# Exercises in minibinder design against a SWIM-type domain

The target is a SWIM-type domain-containing protein from Actinomycetes.

Target sequence: MNGPGVRWTTDQVLALAPDAASQKAGGRLATAGPWSGTGSGDGAVWGLCKGSGSKPYQTVVDTTGPAYKCSCPSRKFPCKHALGLLLLWAGDAEAMADETVPDWAGQWLEPRRERAEAQLAS

Starting minibinder: QNEYNYSPEVMAAEDKAKRDAIRIAKTAKSLSEAIRRLKRLAKKNDGNLAFYYRLFVELVELQQ

Here is the predicted structure of the unmutated complex.
């Protein structure tokens, strides 16, 4: 029910952006070069995006919440990293499918999923 | 801390949008009505709350 078959289209991802500048910035990141450790599974999409600093930005989207988290300092909602990651996924979800959630993404996702399951049981 | 896109303030907006989306899903007569009501909420708000309403619109649209 929360599997990789729930894919957002490119148009749906672009509709999340607050403005055209954010769409453009996200689109520039929708290529393999800046990303490493990308994957999807169990209703989530994640990746590490190279920034200007020494540490990549940890970017994770919970497609079932829905919600996202990124370690970048951006105050835009959503940040360009989340948009870029989702655009990559929209364009080639199969290449990212059936991966194991990395520990850093799981630390955010697991409490969210436990809360959601508890709400269904009550 | 570099958690601007997932701070307590953002979490509160997510929670409010989720509660509103659940209420709308329970009371709307159709998916189209639910989507319309969520889009109106997105337009009436700004910042992270508007973004989360837009996010829930996309989730509901996947049900069509």
């Amino acid at each position: 029910m929360n599997g990789p078959g729930v894919r957002w289209t490119t148009d749906q991802v672009l509709a999340l952006a607050p403005d055209a500048a954010s769409q453009k910035a996200g689109g520039r990141l929708a290529t393999a070069g800046p990303w490493s450790g990308t994957g999807s599974g169990d209703g989530a999409v994640w990746g590490l995006c190279k920034g200007s600093g020494s540490k990549p930005y940890q970017t994770v989207v919970d497609t079932t919440g829905p919600a996202y988290k990124c370690s970048c300092p951006s105050r835009k909602f959503p940040c360009k990293h989340a948009l870029g990651l989702l655009l990559l996924w929209a364009g080639d979800a199969e290449a990212m499918a059936d991966e194991t959630v990395p520990d850093w993404a799981g630390q955010w996702l697991e409490p969210r999923r436990e809360r959601a399951e508890a709400q269904l049981a009550s | 801390q570099n958690e601007y896109n997932y701070s307590p303030e953002v979490m509160a907006a997510e929670d409010k949008a989720k509660r509103d989306a659940i209420r709308i899903a329970k009371t709307a007569k159709s998916l189209s009505e639910a989507i319309r009501r969520l889009k109106r909420l997105a337009k009436k708000n700004d910042g992270n709350l508007a973004f989360y309403y837009r996010l829930f619109v996309e989730l509901v649209e996947l049900q069509q």

None of these binders has been made or tested; all structures and binding outcomes are computed predictions.

## Variant 1: N5L

Problem: Could N5L boost affinity over the starting design, our first incumbent?

Solution: No, it is predicted to reduce binding sharply. The binder's loop residue Asn5 rests against target Tyr68 and Cys70 and hydrogen-bonds to the Cys70 backbone. A leucine side chain cannot make that bond, which may matter in this design. The variant has no reliable modelled pose, so its contacts are unknown.

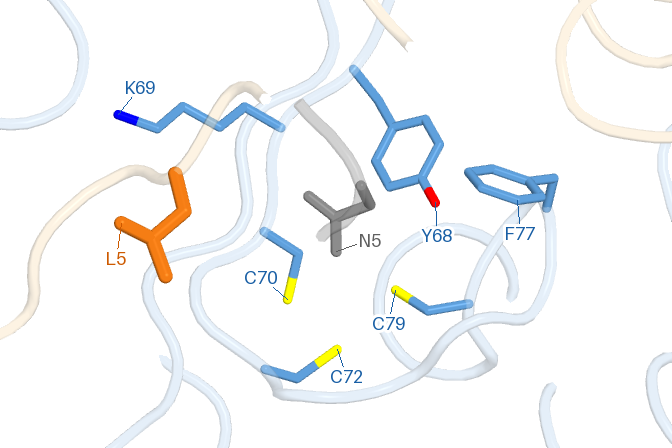
N5L laid onto the incumbent's pose, with the old side chain gray, the new one orange and target residues, including Tyr68 and Cys70, blue. Only one of the repeated predictions is pictured each time, with dashes for its possible hydrogen bonds; only those that persist from model to model count as bonds in the text.

## Variant 2: N2L and R54W

Problem: Is the pairing of N2L and R54W expected to enhance or reduce affinity?

Solution: It is expected to reduce it greatly. In the incumbent, loop residue Asn2 only grazes the target, while Arg54 on helix 3 hydrogen-bonds to the backbone of target Leu16 and Phe77. Rigid tryptophan would struggle to reproduce those bonds, but with two replacements and an uncertain pose, neither can be singled out.

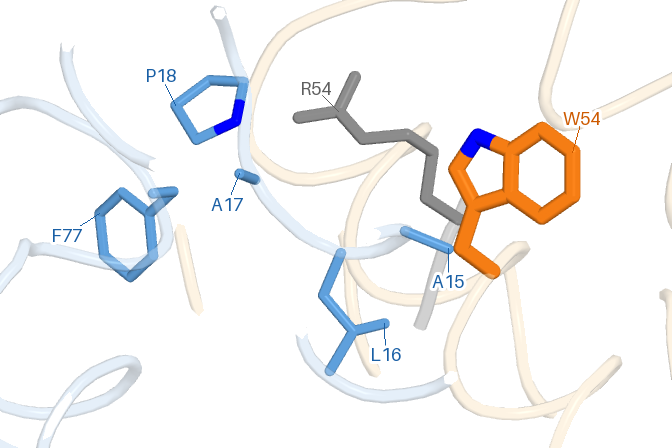
R54W beside target Leu16, Pro18 and Phe77.

## Variant 3: Y52F

Problem: Does Y52F reduce the binder's affinity for the target?

Solution: Yes, predicted affinity decreases. Tyr52, on the binder's helix 3, lies against target Ala67. Phenylalanine keeps the ring and removes only the hydroxyl, suggesting that this group is useful. The Ala67 contact does not explain why, and the variant cannot be placed with confidence.

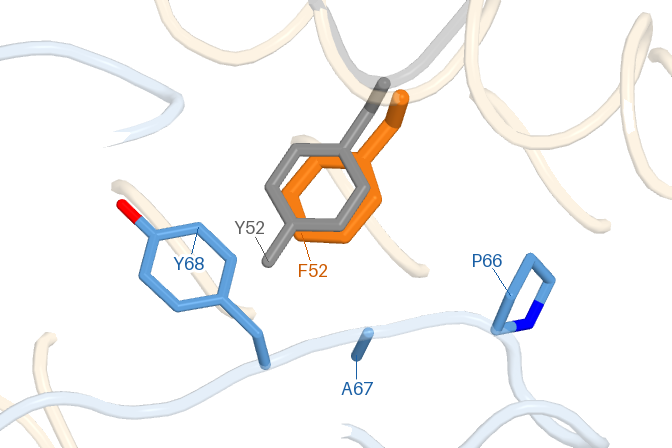
Y52F near target Pro66, Ala67 and Tyr68.

## Variant 4: V10I

Problem: Give a verdict on V10I: tighter, looser or the same binding?

Solution: Looser, by prediction. The binder's Val10, on helix 1, meets the ring of target Phe77. Isoleucine is also branched and nonpolar but has one more carbon. The space may already be full, although there is no dependable new pose to confirm crowding.

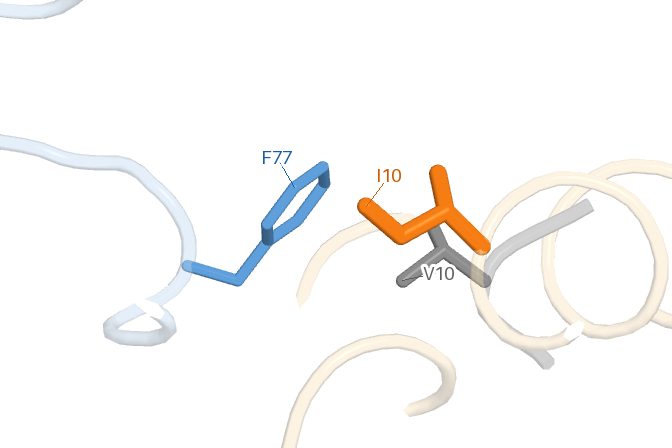
V10I next to target Phe77.

## Variant 5: F51R

Problem: Can I order F51R without worrying about losing binding?

Solution: No, computed binding drops steeply. Phe51 on the binder's helix 3 nestles among target Tyr68, Phe77 and Pro78. An aromatic side chain suits this cluster of rings, whereas arginine would probably have to bury a charge there. No convincing bound arrangement emerges for the variant.

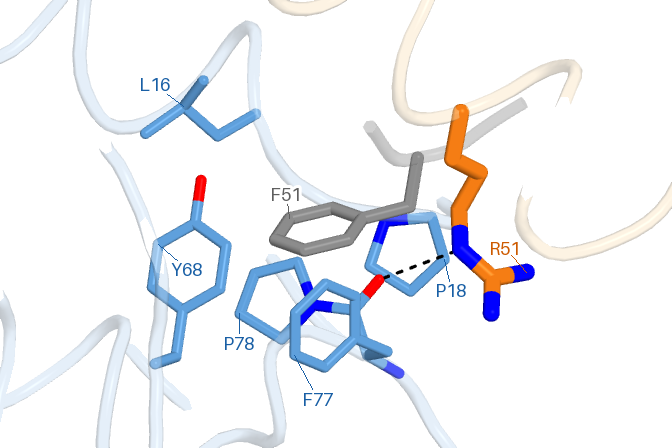
F51R among target Tyr68, Phe77 and Pro78.

## Variant 6: N5D and E58D

Problem: Would the variant with N5D and E58D bind more weakly than the incumbent, or more strongly?

Solution: Much more weakly, the prediction says. In the binder's loop, aspartate lacks the donor group that Asn5 can offer the backbone of target Cys70. On helix 3, it shortens the reach of Glu58, which touches target Gln12 and Leu16. Either change could hurt, and the new pose is unresolved.

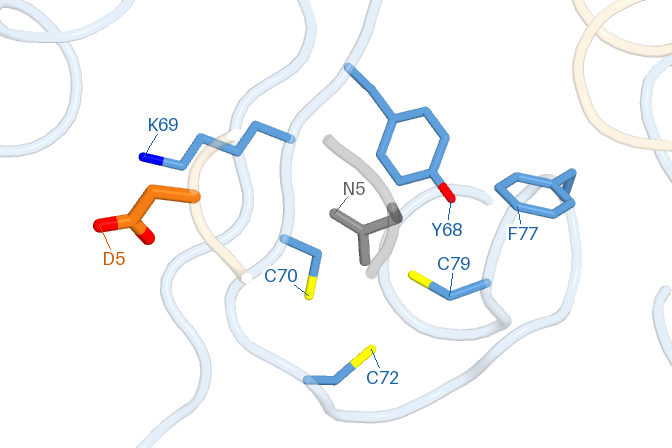
N5D laid onto the incumbent's pose near target Tyr68, Cys70 and Phe77.

## Variant 7: E14F and L55Q

Problem: Could E14F together with L55Q boost affinity?

Solution: No, modelled binding falls heavily. E14F removes the charge that pairs the binder's helix 1 with target Arg112. L55Q puts a polar amide on helix 3 where leucine meets target Trp8, Leu16 and Pro66, a nonpolar patch. Both are plausible costs, but they cannot be separated, and no trustworthy pose results.

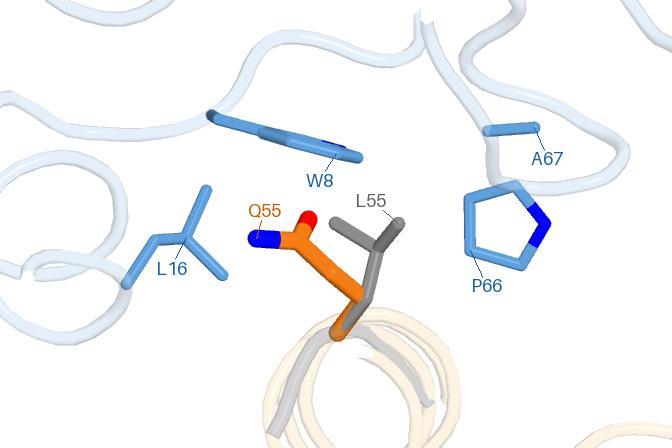
L55Q laid onto the incumbent's pose beside target Trp8, Leu16 and Pro66.

## Variant 8: Y6F

Problem: Is Y6F expected to be affinity-enhancing or affinity-reducing?

Solution: It is expected to be strongly reducing. The binder's loop residue Tyr6 leans on target Lys69 and Trp108 and hydrogen-bonds to Arg112. The variant's placement is uncertain, but only the hydroxyl is missing, so losing that bond is a reasonable explanation.

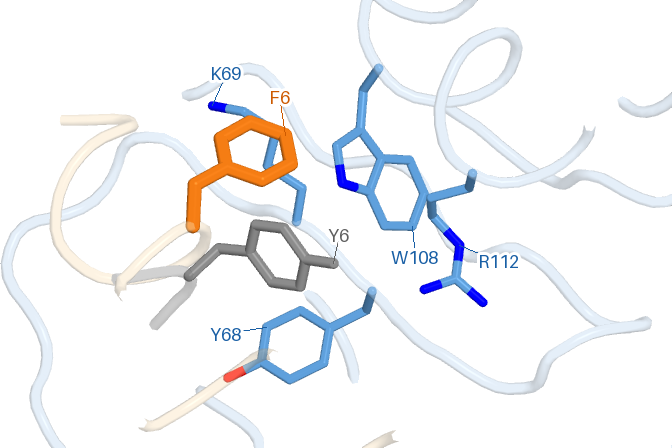
Y6F with target Lys69, Trp108 and Arg112.

## Variant 9: L55A

Problem: Does L55A reduce affinity for the target?

Solution: No, predicted affinity increases greatly. Leu55 on the binder's helix 3 touches target Trp8, Leu16 and Pro66, while alanine reaches only Pro66. Its neighbours gain, however: binder Phe51 now meets target Leu16, Arg54 meets Pro18, and Glu58 meets Trp8. A smaller side chain probably lets the whole helix settle closer. This variant becomes the incumbent.

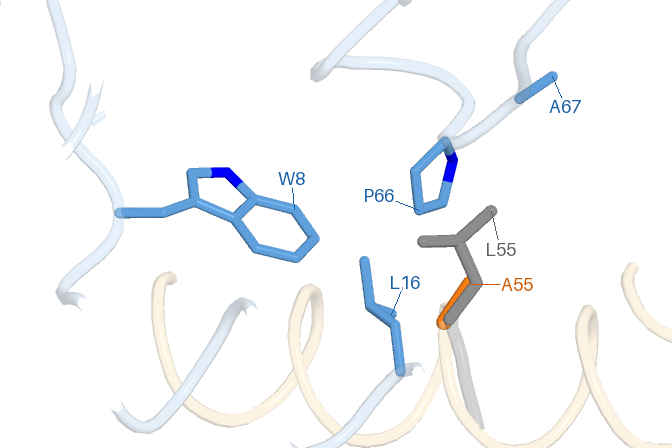
L55A facing target Trp8, Leu16 and Pro66.

## Variant 10: L62A

Problem: What is your verdict on L62A: tighter, looser or the same?

Solution: Looser, as computed. Near the end of the binder's helix 3, Leu62 covers target Val6, Trp8 and Gln12. Alanine merely brushes Gln12, and binder Phe56 also loses contact with target Pro66. Trimming here appears to give up nonpolar packing with nothing in return.

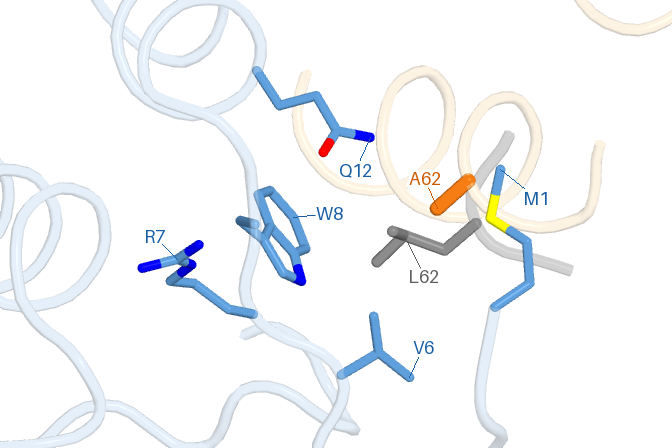
L62A near target Val6, Trp8 and Gln12.

## Variant 11: K18A

Problem: Can I make K18A without sacrificing binding?

Solution: Yes, binding is expected to hold steady. On the binder's helix 1, alanine gives up the hydrogen bond from Lys18 to target Gln119. Meanwhile binder Tyr6 gains packing with target Arg112 and a hydrogen bond to Arg115, which binder Met11 also touches. The lost bond may be minor or offset by these gains. The incumbent keeps Lys18.

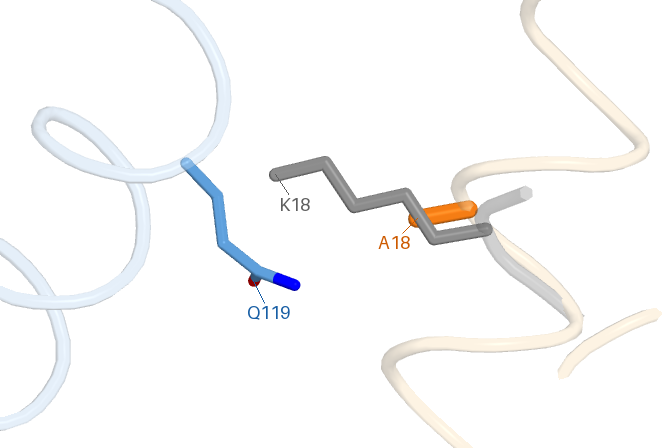
K18A with target Gln119.

## Variant 12: K18E

Problem: Would K18E make binding weaker than the incumbent's, or stronger?

Solution: Weaker, according to the prediction. Glutamate at this helix 1 position hardly reaches target Gln119, and binder Phe56 parts from target Pro66. Since alanine loses the Gln119 bond harmlessly, the negative charge may be responsible, though the contacts do not show how.

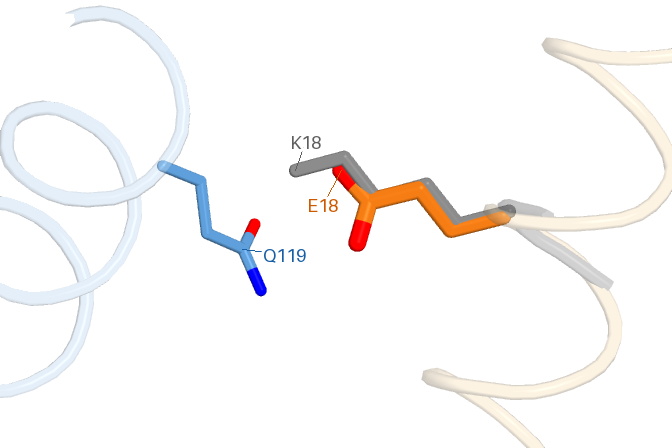
K18E with target Gln119.

## Variant 13: E58M

Problem: Could E58M boost the binder's affinity?

Solution: No, modelled binding stays about level. Glu58 on the binder's helix 3 contacts target Trp8, Gln12 and Ala15. Methionine keeps the first two and trades Ala15 for Leu16 and Pro66. Elsewhere, binder Tyr4 leaves target Pro73, and Asn5 loses its packing and hydrogen bond with Cys70. Gains and losses may cancel, and the replacement is not kept.

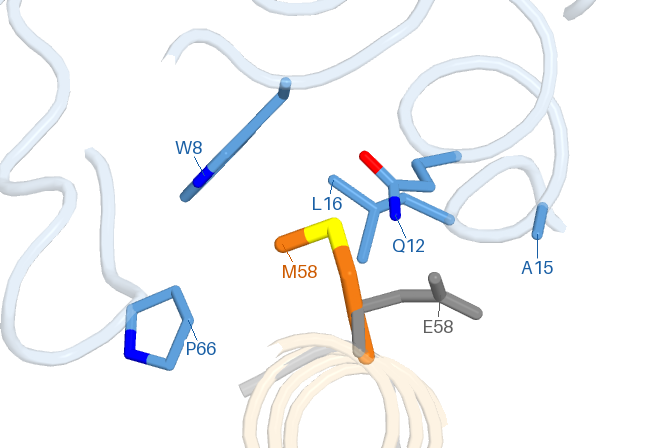
E58M among target Trp8, Gln12, Leu16 and Pro66.

## Variant 14: N5E and E14F

Problem: Should we expect N5E with E14F to enhance affinity or reduce it?

Solution: Expect a large reduction. In the incumbent's loop, Asn5 touches target Tyr68, Cys70 and Phe77 and bonds to the Cys70 backbone; glutamate is longer and charged. On helix 1, phenylalanine cannot keep the salt bridge from Glu14 to target Arg112. The variant has no settled pose, and either replacement could contribute.

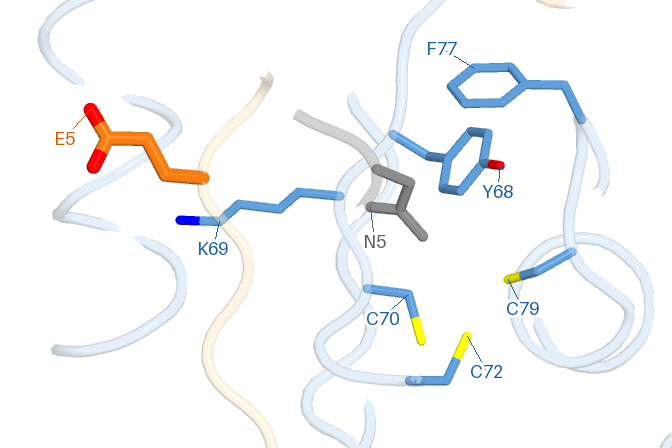
N5E laid onto the incumbent's pose near target Tyr68, Cys70 and Phe77.

## Variant 15: E61L

Problem: Does E61L cost the binder any affinity?

Solution: No, computed affinity seems steady. Glutamate and leucine alike only skim target Gln12 from this position on helix 3. A nonpolar side chain presumably gains little when it has so little surface to cover. The incumbent retains Glu61.

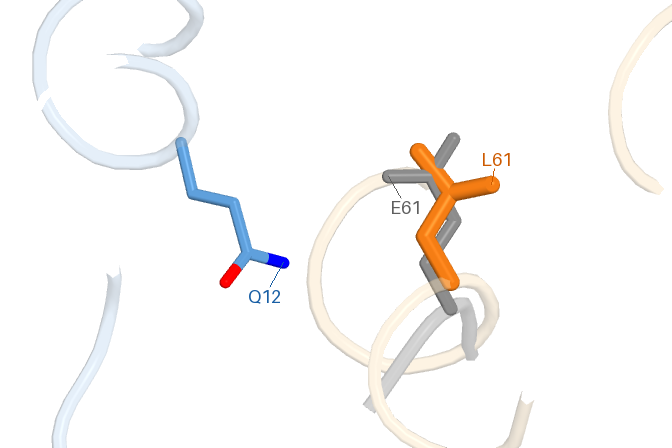
E61L near target Gln12.

## Variant 16: N5Y

Problem: Give a verdict on N5Y: tighter, looser or unchanged?

Solution: Far looser, as modelled. Tyrosine gives up the loop's Asn5 contacts with target Tyr68, Cys70 and Phe77, including the backbone hydrogen bond, and only grazes Lys69. Binder Tyr4 and Phe56 also lose target Pro73 and Pro66, respectively. The large ring probably cannot fit where asparagine sits.

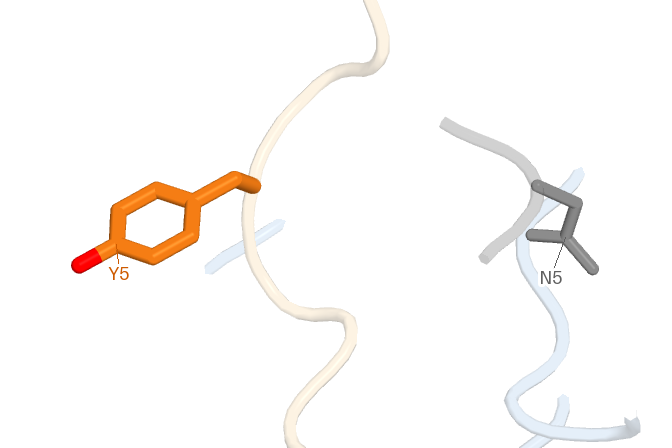
N5Y, with the old binder laid onto the new pose and no target residue close enough to draw.

## Variant 17: E58V

Problem: Can I order E58V without fear of weaker binding?

Solution: Yes, binding is predicted to improve. Valine on helix 3 keeps contact with target Trp8 and Gln12 but not Ala15, and binder Glu61 gains a hydrogen bond to Gln12. Binder Tyr4, Asn5 and Leu62 lose packing with target Pro73, Phe77 and Gln12, respectively. Since methionine brings no gain, compact shape may matter alongside nonpolar character. E58V joins L55A in the incumbent.

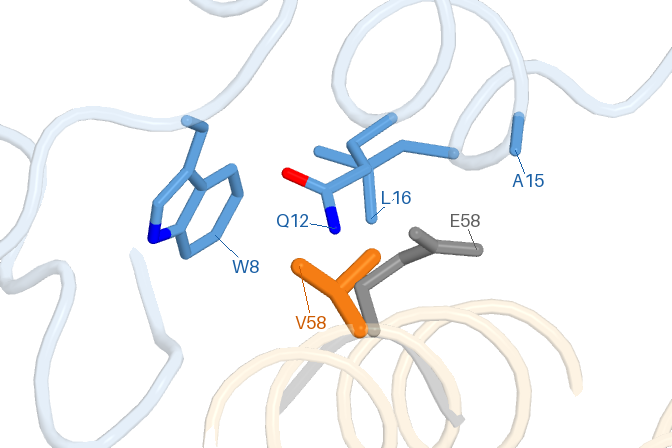
E58V beside target Trp8, Gln12, Ala15 and Leu16.

## Variant 18: N48P and F56H

Problem: Would N48P with F56H bind more weakly than the incumbent, or more strongly?

Solution: More strongly, by prediction. Both helix 3 positions keep their partners, with Pro48 against target Phe77 and His56 against Pro66. Binder Asp15 loses a salt bridge to target Arg115, and Arg54 loses its bond to the Phe77 backbone, so the contacts do not explain the gain. Proline often packs well against aromatic rings, and histidine offers a smaller, more polar ring than phenylalanine, but neither can be credited alone. Both are carried forward.

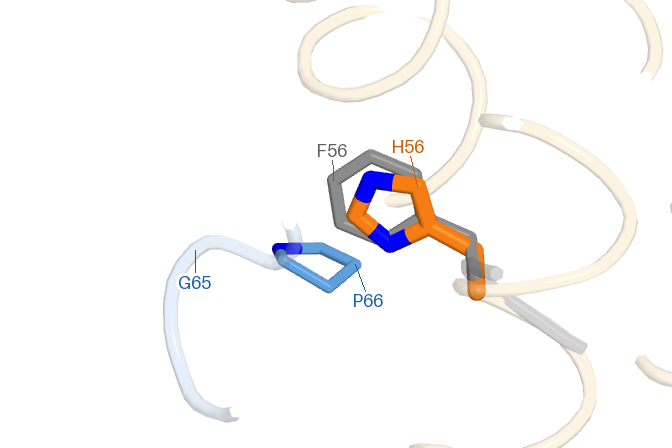
F56H next to target Gly65 and Pro66.

## Variant 19: N5E

Problem: Could N5E alone boost this incumbent's affinity?

Solution: No, predicted binding stays roughly level. The binder's Asn5 now only brushes the target around Tyr68, Cys70 and Phe77, without its backbone bond. Glutamate makes equally faint contact with target Trp108, Arg112 and Arg115, so there seems little to lose or gain. Because the incumbent has changed, this does not prove that E14F causes the drop in variant 14. Asn5 stays.

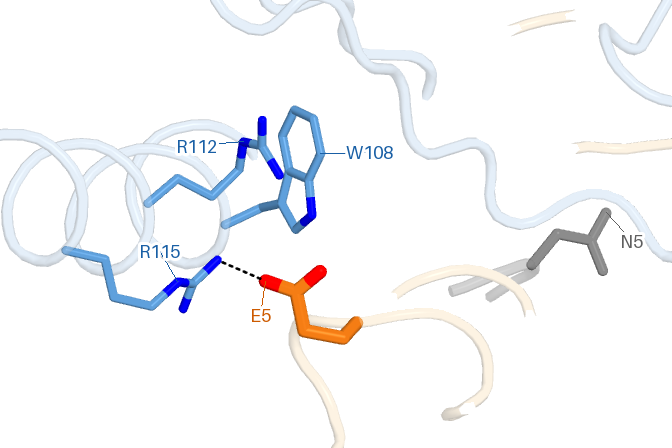
N5E, with the old binder laid onto the new pose, near target Trp108, Arg112 and Arg115.

## The design with N48P, L55A, F56H and E58V

The best design overall is variant 18, which is predicted to bind far better than the start and has a confidently modelled interface.

Final sequence: QNEYNYSPEVMAAEDKAKRDAIRIAKTAKSLSEAIRRLKRLAKKNDGPLAFYYRAHVVLVELQQ

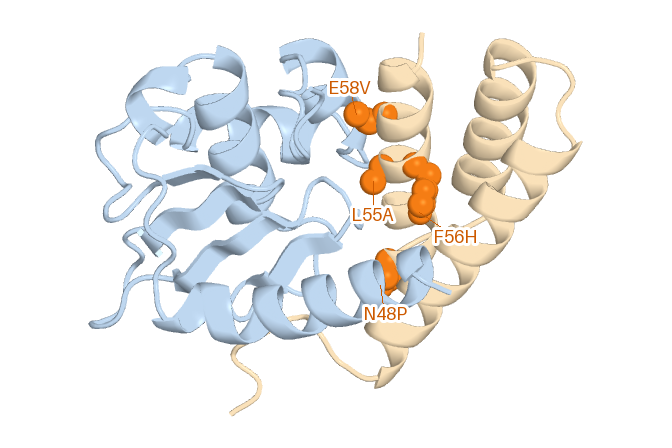
The whole final complex, with the target pale blue, the binder pale orange and side chains that differ from the start as orange spheres.

## What this target wants from a binder

The predictions favor a closely fitted, largely nonpolar face on helix 3. Binder Phe51 supplies an aromatic ring for target Leu16, Tyr68, Phe77 and Pro78, while Tyr52, preferably with its hydroxyl, meets Pro66, Ala67 and Phe77. Binder Arg54 donates a hydrogen bond to the backbone of target Leu16. Position 55 does best small, against target Pro66, and position 58 compact and nonpolar, against Trp8 and Gln12. The binder's larger Leu59 and Leu62 cover target Trp8, and Glu61 bonds to Gln12. Binder Pro48 and His56 are favored as a pair.

Outside that helix, the predictions favor keeping binder Tyr6 for its hydrogen bond to target Arg112, and Val10 for its fit against Phe77. Binder Glu14 retains a salt bridge to Arg112, though it is never varied alone.

The changes to avoid, as modelled, are arginine at binder position 51, glutamate at 18, extra bulk at 10, trimming Leu62, and removing the hydroxyl of Tyr6 or Tyr52. Asn5 is best left alone wherever it bonds to the target backbone.